# Side-chain changes in a nanobody against pyridoxamine 5'-phosphate oxidase

The starting design was a nanobody (VHH) modelled against pyridoxamine 5'-phosphate oxidase from Streptosporangiaceae. Every structure and every shift in binding described here came from prediction, not measurement.

Target sequence: MNDGGPMGTLLAWRAEAERAGDPQAGLMALCTTGPAGEPDARTVSVKLLPGGRIGFVTDRRSRKAHDIAARPRVAVLFTWMTLRRQVTVRGEAVPMDAALAEPVFLARTRPARLGAWASHQSAPIDGREVLDAALAEAARRWPDGTAVPVPPHWAGYVIEPMEIEFVRAGRPDRLHDRHVHRLTGDVWERQALSP

Starting design: QLQLQESGPGLVKPSETLSLTCTVSGGSVEDDEYFWSWIRQPPGKGLEWIGHIYYGGLTLYNPSLKNRVTISVDTSKNQFSLKLSSVTAADTAVYYCARYDLFYQTFDSRGQGTLVTVSS

A model of the two together, with the target as the first chain:
Amino acid sequence: MNDGGPMGTLLAWRAEAERAGDPQAGLMALCTTGPAGEPDARTVSVKLLPGGRIGFVTDRRSRKAHDIAARPRVAVLFTWMTLRRQVTVRGEAVPMDAALAEPVFLARTRPARLGAWASHQSAPIDGREVLDAALAEAARRWPDGTAVPVPPHWAGYVIEPMEIEFVRAGRPDRLHDRHVHRLTGDVWERQALSP
Amino acid sequence: QLQLQESGPGLVKPSETLSLTCTVSGGSVEDDEYFWSWIRQPPGKGLEWIGHIYYGGLTLYNPSLKNRVTISVDTSKNQFSLKLSSVTAADTAVYYCARYDLFYQTFDSRGQGTLVTVSS
Repeated sequence: MNDGGPMGTLLAWRAEAERAGDPQAGLMALCTTGPAGEPDARTVSVKLLPGGRIGFVTDRRSRKAHDIAARPRVAVLFTWMTLRRQVTVRGEAVPMDAALAEPVFLARTRPARLGAWASHQSAPIDGREVLDAALAEAARRWPDGTAVPVPPHWAGYVIEPMEIEFVRAGRPDRLHDRHVHRLTGDVWERQALSP
Repeated sequence: QLQLQESGPGLVKPSETLSLTCTVSGGSVEDDEYFWSWIRQPPGKGLEWIGHIYYGGLTLYNPSLKNRVTISVDTSKNQFSLKLSSVTAADTAVYYCARYDLFYQTFDSRGQGTLVTVSS
């Protein structure tokens, strides 16, 4: 029987980390591979998507977006230390289509939506004045009361999981509990692992 | 000892909303180690997962039922509920409420089940 698969447990653990005040509750480390096989990682905010899916948003011009375009295999790591829990998702980052990406963008505050238009114009030396000018230009282009459209460089990705690994603190006299779920076709297989 | 008991009408007309409640005793719907779930078995078919709820409002629904399912929890009564809208004869089944272990990802308890027939 389909039971929604292992993503449900990840979502519940994230919700519990949030309730516990974990500063990492909504964050994940995104691991990518560059075109020459070089590894890279950075923290991104997790986006909760319809159907119990997760993803993230970024600038299409960023290094992580270029890595994914060349090699879509990724890993994401959640570390929730307040609850002594960890989750690793291994899979592929797949671009969101417009029907998914637009609601994600529109859920942002208006300043954040305008800022998404302005961010590609920042200068390294005096970013405050250049950023202020770019924000003013965006505000003139889309005045209060008008919709701010999704910028062409604003990109969303869905993580399509192939493997999800869960780790939690064990009993006081034992090692951590650990198991992995691997997707074969459309069926998840669970396996307990040694810590 | 944990007990789960389904309640609600056994007959629902086509296009109406099927509504069931599960009363939990010997445990708490606020327990953070579990989902609280609905599953069903149509006549002559296997079990079908309908959805989960985690206290605080996280819900997960079977995509095949997507916009028709609402699961909710009432912590003051230690109950959770199912609403399935726009029912047809295909929704005739025995409905069970169940507890789902989050870590091991398996159902470890369920109710006795209640038959709901969709008929004119």

Residues are numbered sequentially along each chain, not by an antibody scheme.

The binder sat across the target's N-terminal loop, the helix that follows it, and a neighbouring set of strands. At the loop, binder Ile39, Leu47, Trp49 and Phe107 gathered around target Met1, while binder His52 and Tyr100 hydrogen-bonded to target Asp3. CDR1 and CDR2 lay along the target helix from Gly8 to Arg19. CDR3 bridged the helix and the strands, reaching target Trp13, Arg168, Asp177, His179, His181 and Arg190.

## Step 1: Asp32Gly

The binder was changed by Asp32Gly, and a large enhancement of predicted binding followed. In CDR1, Asp32 had rested against target Glu16, placing two negative charges close together. Glycine made no lasting contact with the target, so the gain probably came from relieving that repulsion, although added backbone freedom may also have helped. This variant became the running best.

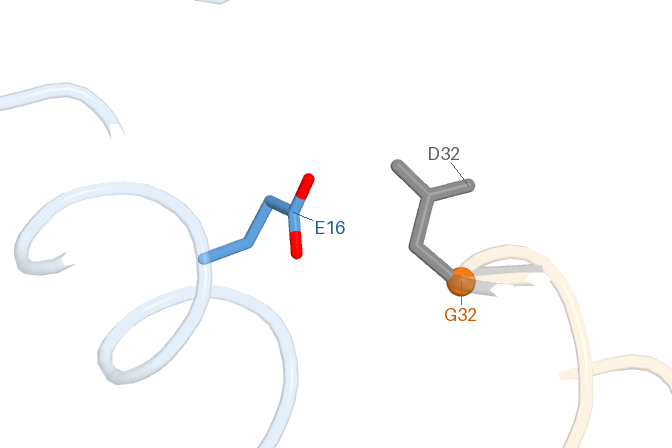
Asp32Gly beside target Glu16, with the old side chain in gray, the new residue in orange and the target in blue. These views use one predicted model apiece and draw its polar contacts as dashes; the discussion ignores those that don't recur across predictions.

## Step 2: Phe107Leu

Phe107Leu was a large loss for predicted binding. Leucine at this CDR3 position still touched target Met1, as phenylalanine had, but the binder's framework residue Leu47 lost its own contact with Met1. The packing around the methionine may have loosened, though so small a difference in contacts does not readily explain the size of the drop. Phe107 stayed.

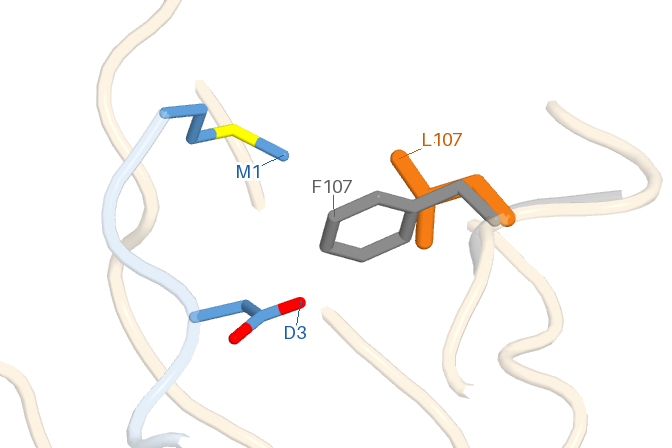
Phe107Leu with target Met1 and Asp3.

## Step 3: Phe103Arg + Tyr104Trp

The Phe103Arg + Tyr104Trp variant was predicted to associate with the target less readily than the running best. In CDR3, Phe103 had nestled among target Trp13, Phe166, Arg168, Asp177 and His179, its backbone hydrogen-bonded to His179. Arginine traded these contacts for a salt bridge to target Asp177 and a backbone hydrogen bond to Arg190, and its charge came close to target Arg171 and Arg174.

Binder Trp104 kept the tyrosine's backbone bond to target Arg190 and also leaned against that residue. Lost aromatic packing and new repulsion plausibly outweighed the salt bridge, but the two changes were not separated. Neither was kept.

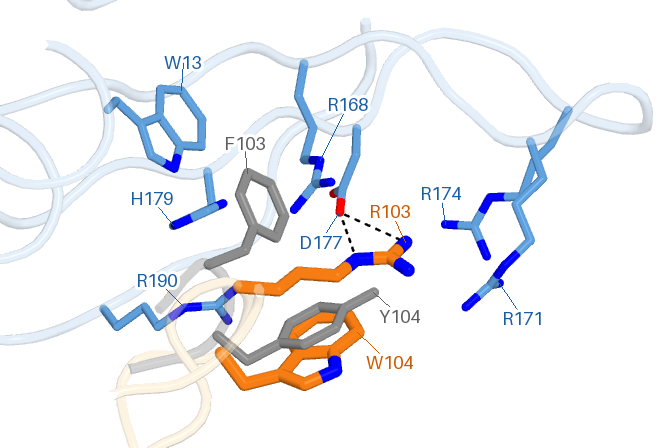
Phe103Arg + Tyr104Trp among target Trp13, Arg168, Arg171, Arg174, Asp177, His179 and Arg190.

## Step 4: Phe35Trp

After Phe35Trp, the binder was predicted to hold the target far more loosely than the running best did. Phe35 in CDR1 had lain against target Gly8 and Ala12, small residues that let a flat ring approach the helix closely. The variant could not be placed reliably on the target, so crowding by the larger indole was only a possible explanation. The change was dropped.

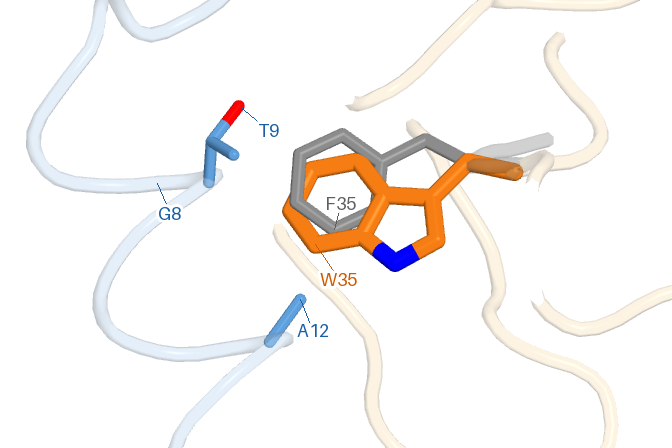
Phe35Trp with target Gly8, Thr9 and Ala12.

## Step 5: Leu60Arg

Relative to the running best, Leu60Arg seemed in the model to strongly disfavor complex formation. Leu60 in CDR2 had covered target Gly8, and no dependable arrangement of the complex emerged with arginine. A glycine on a helix offers a close-packing surface but no countercharge, so a long, charged side chain may have been costly to bury there. Leu60 was retained.

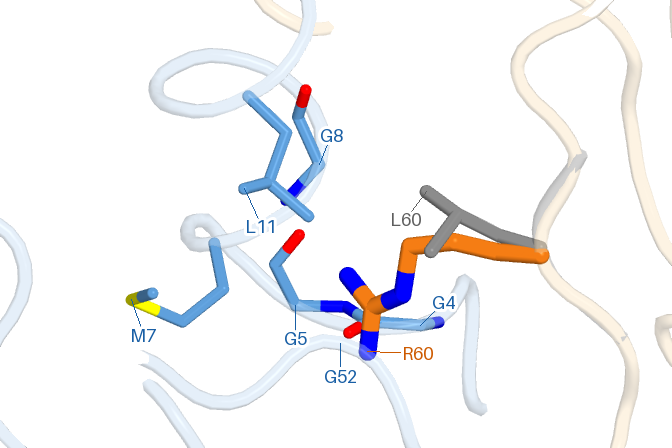
Leu60Arg, laid onto the earlier design's pose, near target Gly4, Gly5, Met7, Gly8, Leu11 and Gly52.

## Step 6: Gln105Phe

Gln105Phe on the binder left predicted binding about flat against the running best. Gln105 in CDR3 had touched target Pro6 and His181 and hydrogen-bonded to Thr9 and His181. Phenylalanine gave up those bonds but spread over target Pro6, Thr9, Phe166, His181 and Arg190. Elsewhere, binder Tyr54 gained packing against target Glu16. Broader surface contact apparently made up for the lost polar bonds without surpassing them, and Gln105 stayed.

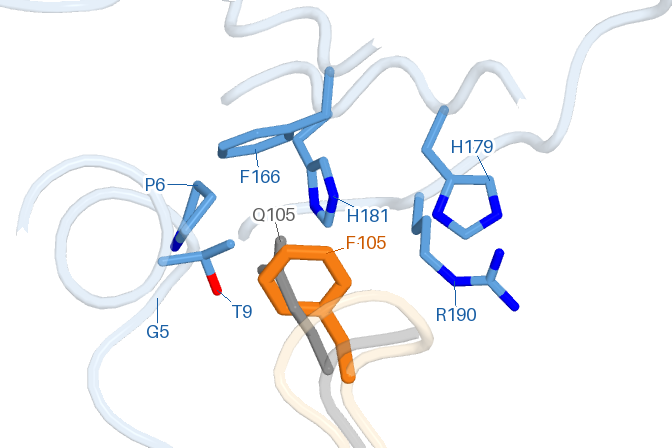
Gln105Phe among target Gly5, Pro6, Thr9, Phe166, His179, His181 and Arg190.

## Step 7: Leu58Phe + Leu102Tyr

The binder was changed by Leu58Phe + Leu102Tyr, and predicted binding was severely impaired. In CDR2, Phe58 met the same target residues as the leucine, Leu11 and Ala12. In CDR3, Tyr102 kept the backbone hydrogen bond and packing at target Thr9 but exchanged Ala12 for Trp13.

Nearby, binder Gln105 lost its contact with target Pro6 and its hydrogen bond to His181. The added bulk may have shifted CDR3 on the helix, though the loss could not be assigned to either change alone. Both leucines remained.

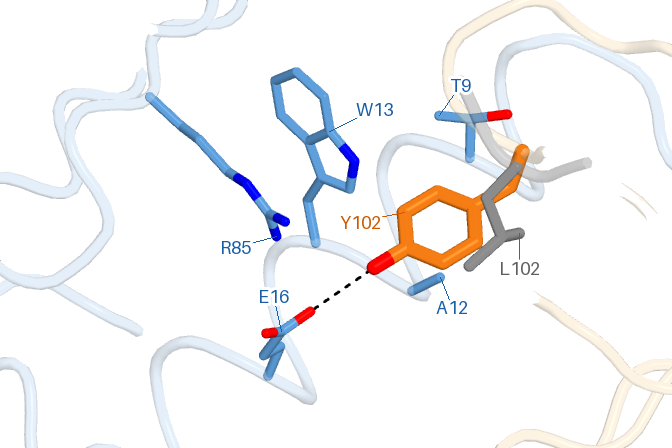
Leu102Tyr with target Thr9, Ala12, Trp13, Glu16 and Arg85.

## Step 8: Tyr54Phe + Gly56Thr

Tyr54Phe + Gly56Thr was a gain for predicted binding. In CDR2, Tyr54 had rested on target Ala12 and hydrogen-bonded to Glu16. Phenylalanine, lacking the hydroxyl, packed against both, and neighbouring binder Tyr55 took up a hydrogen bond to Glu16. Thr56 just grazed target Ala15, where glycine had made no consistent contact.

The target glutamate thus kept a polar partner while CDR2 perhaps fitted the helix more closely. Neither change could be credited separately, and both joined Asp32Gly in the running best.

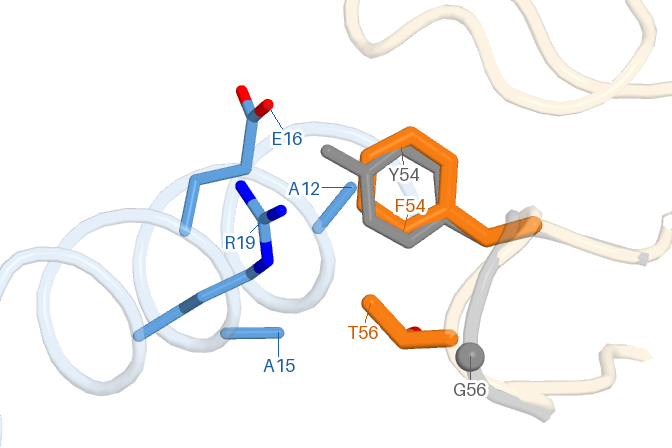
Tyr54Phe + Gly56Thr along target Ala12, Ala15, Glu16 and Arg19.

## Step 9: Phe107Arg

The Phe107Arg variant was expected to associate about as readily as the running best. Arginine gave up the ring's packing against target Met1 and only brushed Asp3. Leucine had kept the Met1 contact in step 2 and yet fared badly, albeit on an earlier running best, so direct packing on Met1 did not explain the results at this position. Phe107 was carried forward.

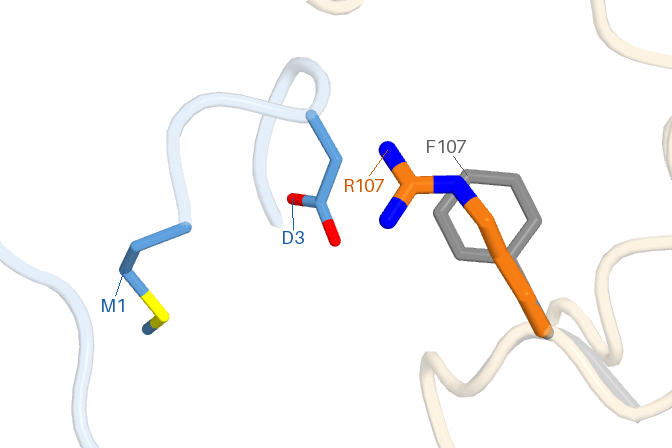
Phe107Arg with target Met1 and Asp3.

## Step 10: Phe54Tyr + Gln105Glu

After Phe54Tyr + Gln105Glu, the binder's modelled hold on the target was far looser than that of the running best. Phe54 had lain against target Ala12 and Glu16, while Gln105 had touched Pro6 and His181 and hydrogen-bonded to Thr9. The variant's position on the target was too uncertain for new contacts to be read.

Tyrosine at 54 had been compatible with the earlier complexes, which cast suspicion on the glutamate: it adds a charge and cannot donate hydrogen bonds as an amide does. That remained an inference, since the changes came together. Neither was kept.

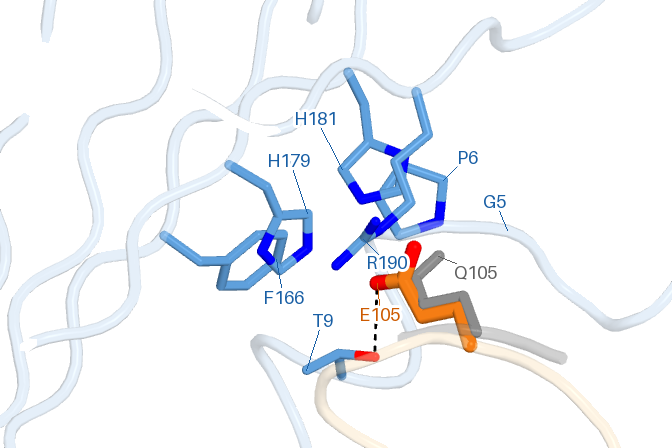
Gln105Glu among target Gly5, Pro6, Thr9, Phe166, His179, His181 and Arg190.

## Step 11: Leu60Lys

Compared with the running best, Leu60Lys was computed to strongly disfavor formation of the complex. Leucine had again been sitting on target Gly8, and lysine, like arginine before it, yielded no trustworthy bound structure. Together the results suggested that this spot tolerates long, positively charged side chains poorly, although they did not distinguish length from charge. Leu60 stayed.

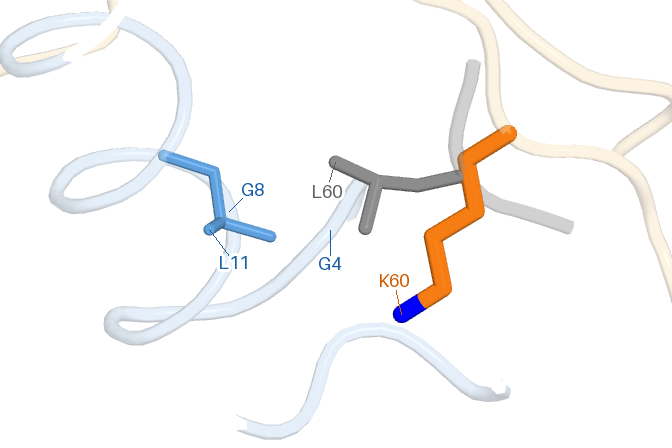
Leu60Lys with target Gly4, Gly8 and Leu11.

## Step 12: Phe54Val

Phe54Val on the binder sent predicted binding sharply down from the running best. The ring had spanned target Ala12 and Glu16, and with valine the binder found no convincing placement. Both tyrosine and phenylalanine had reached the helix from here, so a short, branched side chain was probably unable to fill the same space. Phe54 was retained.

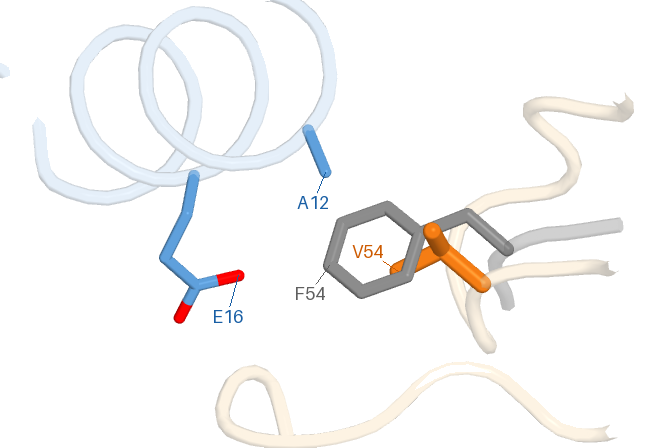
Phe54Val with target Ala12 and Glu16.

## Step 13: Leu60Arg + Tyr104Phe

The binder was changed by Leu60Arg + Tyr104Phe, and a large impairment of predicted binding followed. Leu60 had contacted target Gly8, and Tyr104 had made a backbone hydrogen bond to target Arg190. No reliable complex showed what replaced them. Leu60Arg alone had produced a similar result in step 5, making it the likelier cause and leaving the effect of Tyr104Phe unknown. Both changes were dropped.

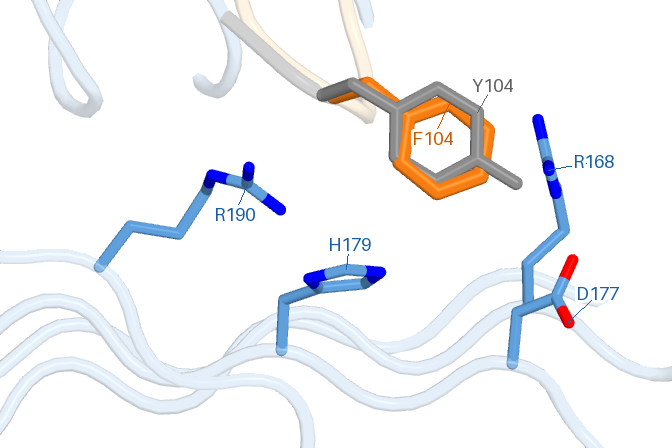
Tyr104Phe with target Arg168, Asp177, His179 and Arg190.

## Step 14: Phe35Trp

After Phe35Trp, now made alongside Phe54 and Thr56, the binder was predicted to grip the target more loosely than the running best did. This time the complex could be modelled. Tryptophan lay on target Gly8 and Ala12 as phenylalanine had, while binder Leu60 lost touch with Gly8. The larger ring gained no new partners and had fared worse in both backgrounds, which suggested limited room against the helix. Phe35 stayed.

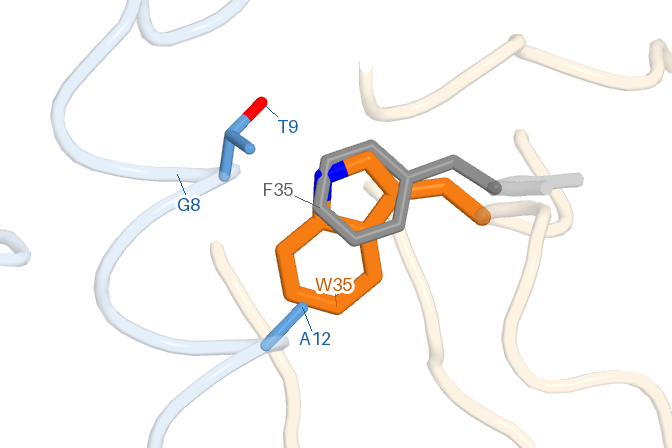
Phe35Trp beside target Gly8, Thr9 and Ala12.

## Step 15: Phe103Trp

Phe103Trp was a gain for computed binding. Tryptophan preserved the packing against target Trp13, Phe166, Arg168, Asp177 and His179 and extended it to Arg178. It also kept the backbone hydrogen bond to His179 and added one to Arg190. Binder Gln105 gained hydrogen bonds to target His179 and Arg190, and binder Phe107 came into contact with target Asp3.

The indole probably filled this site more completely and settled CDR3 against the strands. Binder Leu60 lost its contact with target Gly8 here too, so that loss alone was unlikely to explain step 14. The variant became the running best.

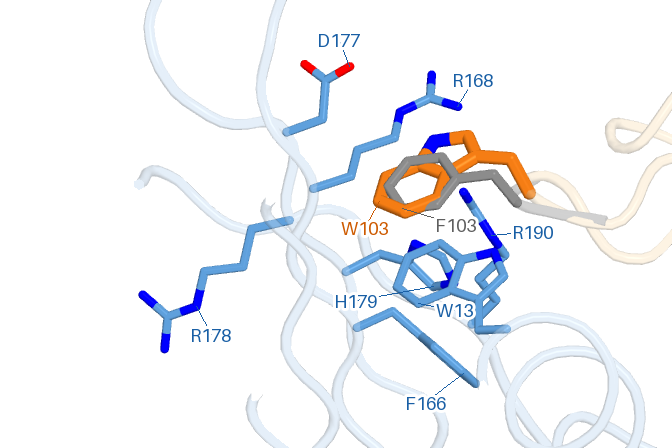
Phe103Trp among target Trp13, Phe166, Arg168, Asp177, Arg178, His179 and Arg190.

## Step 16: His52Asp

The His52Asp variant was predicted to associate far less readily than the running best. His52 in CDR2 had hydrogen-bonded to the backbone of target Asp3, and the variant had no well-defined position on the target. Aspartate may have both broken that bond and brought a negative charge near the acidic target residue. His52 was kept.

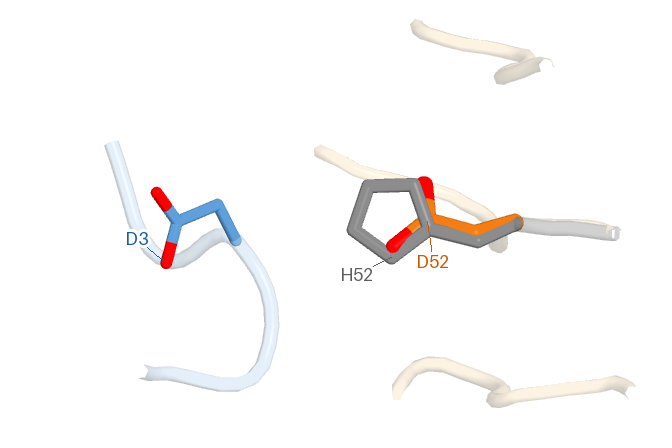
His52Asp, laid onto the earlier design's pose, beside target Asp3.

## The final design

The best design overall carried Asp32Gly + Tyr54Phe + Gly56Thr + Phe103Trp. Its predicted binding was far better than that of the starting design, and its interface was modelled with confidence. In this complex, binder Phe54 also reached target Ala15, and binder Thr56 rested against Ala15 and Arg19.

Final sequence: QLQLQESGPGLVKPSETLSLTCTVSGGSVEDGEYFWSWIRQPPGKGLEWIGHIFYTGLTLYNPSLKNRVTISVDTSKNQFSLKLSSVTAADTAVYYCARYDLWYQTFDSRGQGTLVTVSS

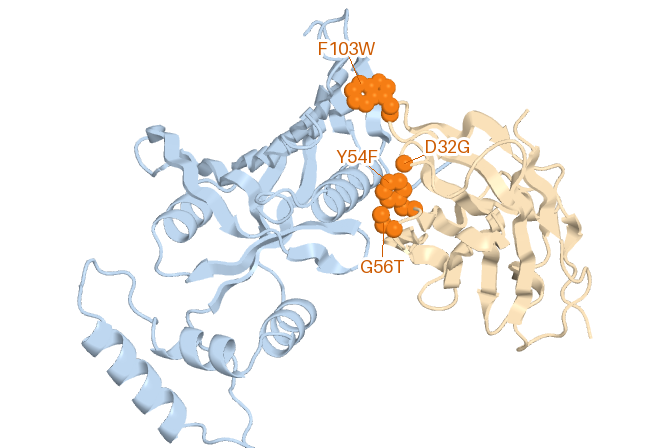
The whole final complex, with the target in pale blue, the binder in pale orange and the side chains that differ from the start as orange spheres.

## What this target wants from a binder

Where the target helix meets the strands, the predictions favored a large aromatic residue at binder position 103, with tryptophan ahead of phenylalanine. Position 105 accepted either a hydrogen-bonding glutamine or a broadly packing phenylalanine. Arginine at 103 and glutamate at 105 appeared only in paired changes, both unfavorable.

Along the helix, the predictions favored closely sized nonpolar side chains over target Gly8, Leu11 and Ala12. On the binder, that meant phenylalanine rather than tryptophan at 35, an aromatic ring rather than valine at 54, and leucine rather than arginine or lysine at 60. Leucines at 58 and 102 did better than a pair of aromatics. Near target Glu16, the favored arrangement had no acid at binder position 32 and combined Phe54 with Thr56, with Tyr55 supplying the hydrogen bond.

At the N-terminal loop, the best design kept the untested framework residues Ile39, Leu47 and Trp49 around target Met1, with binder His52 and Tyr100 bonded to target Asp3. The predictions accepted phenylalanine or arginine at binder position 107, and weighed heavily against leucine there and against aspartate at 52.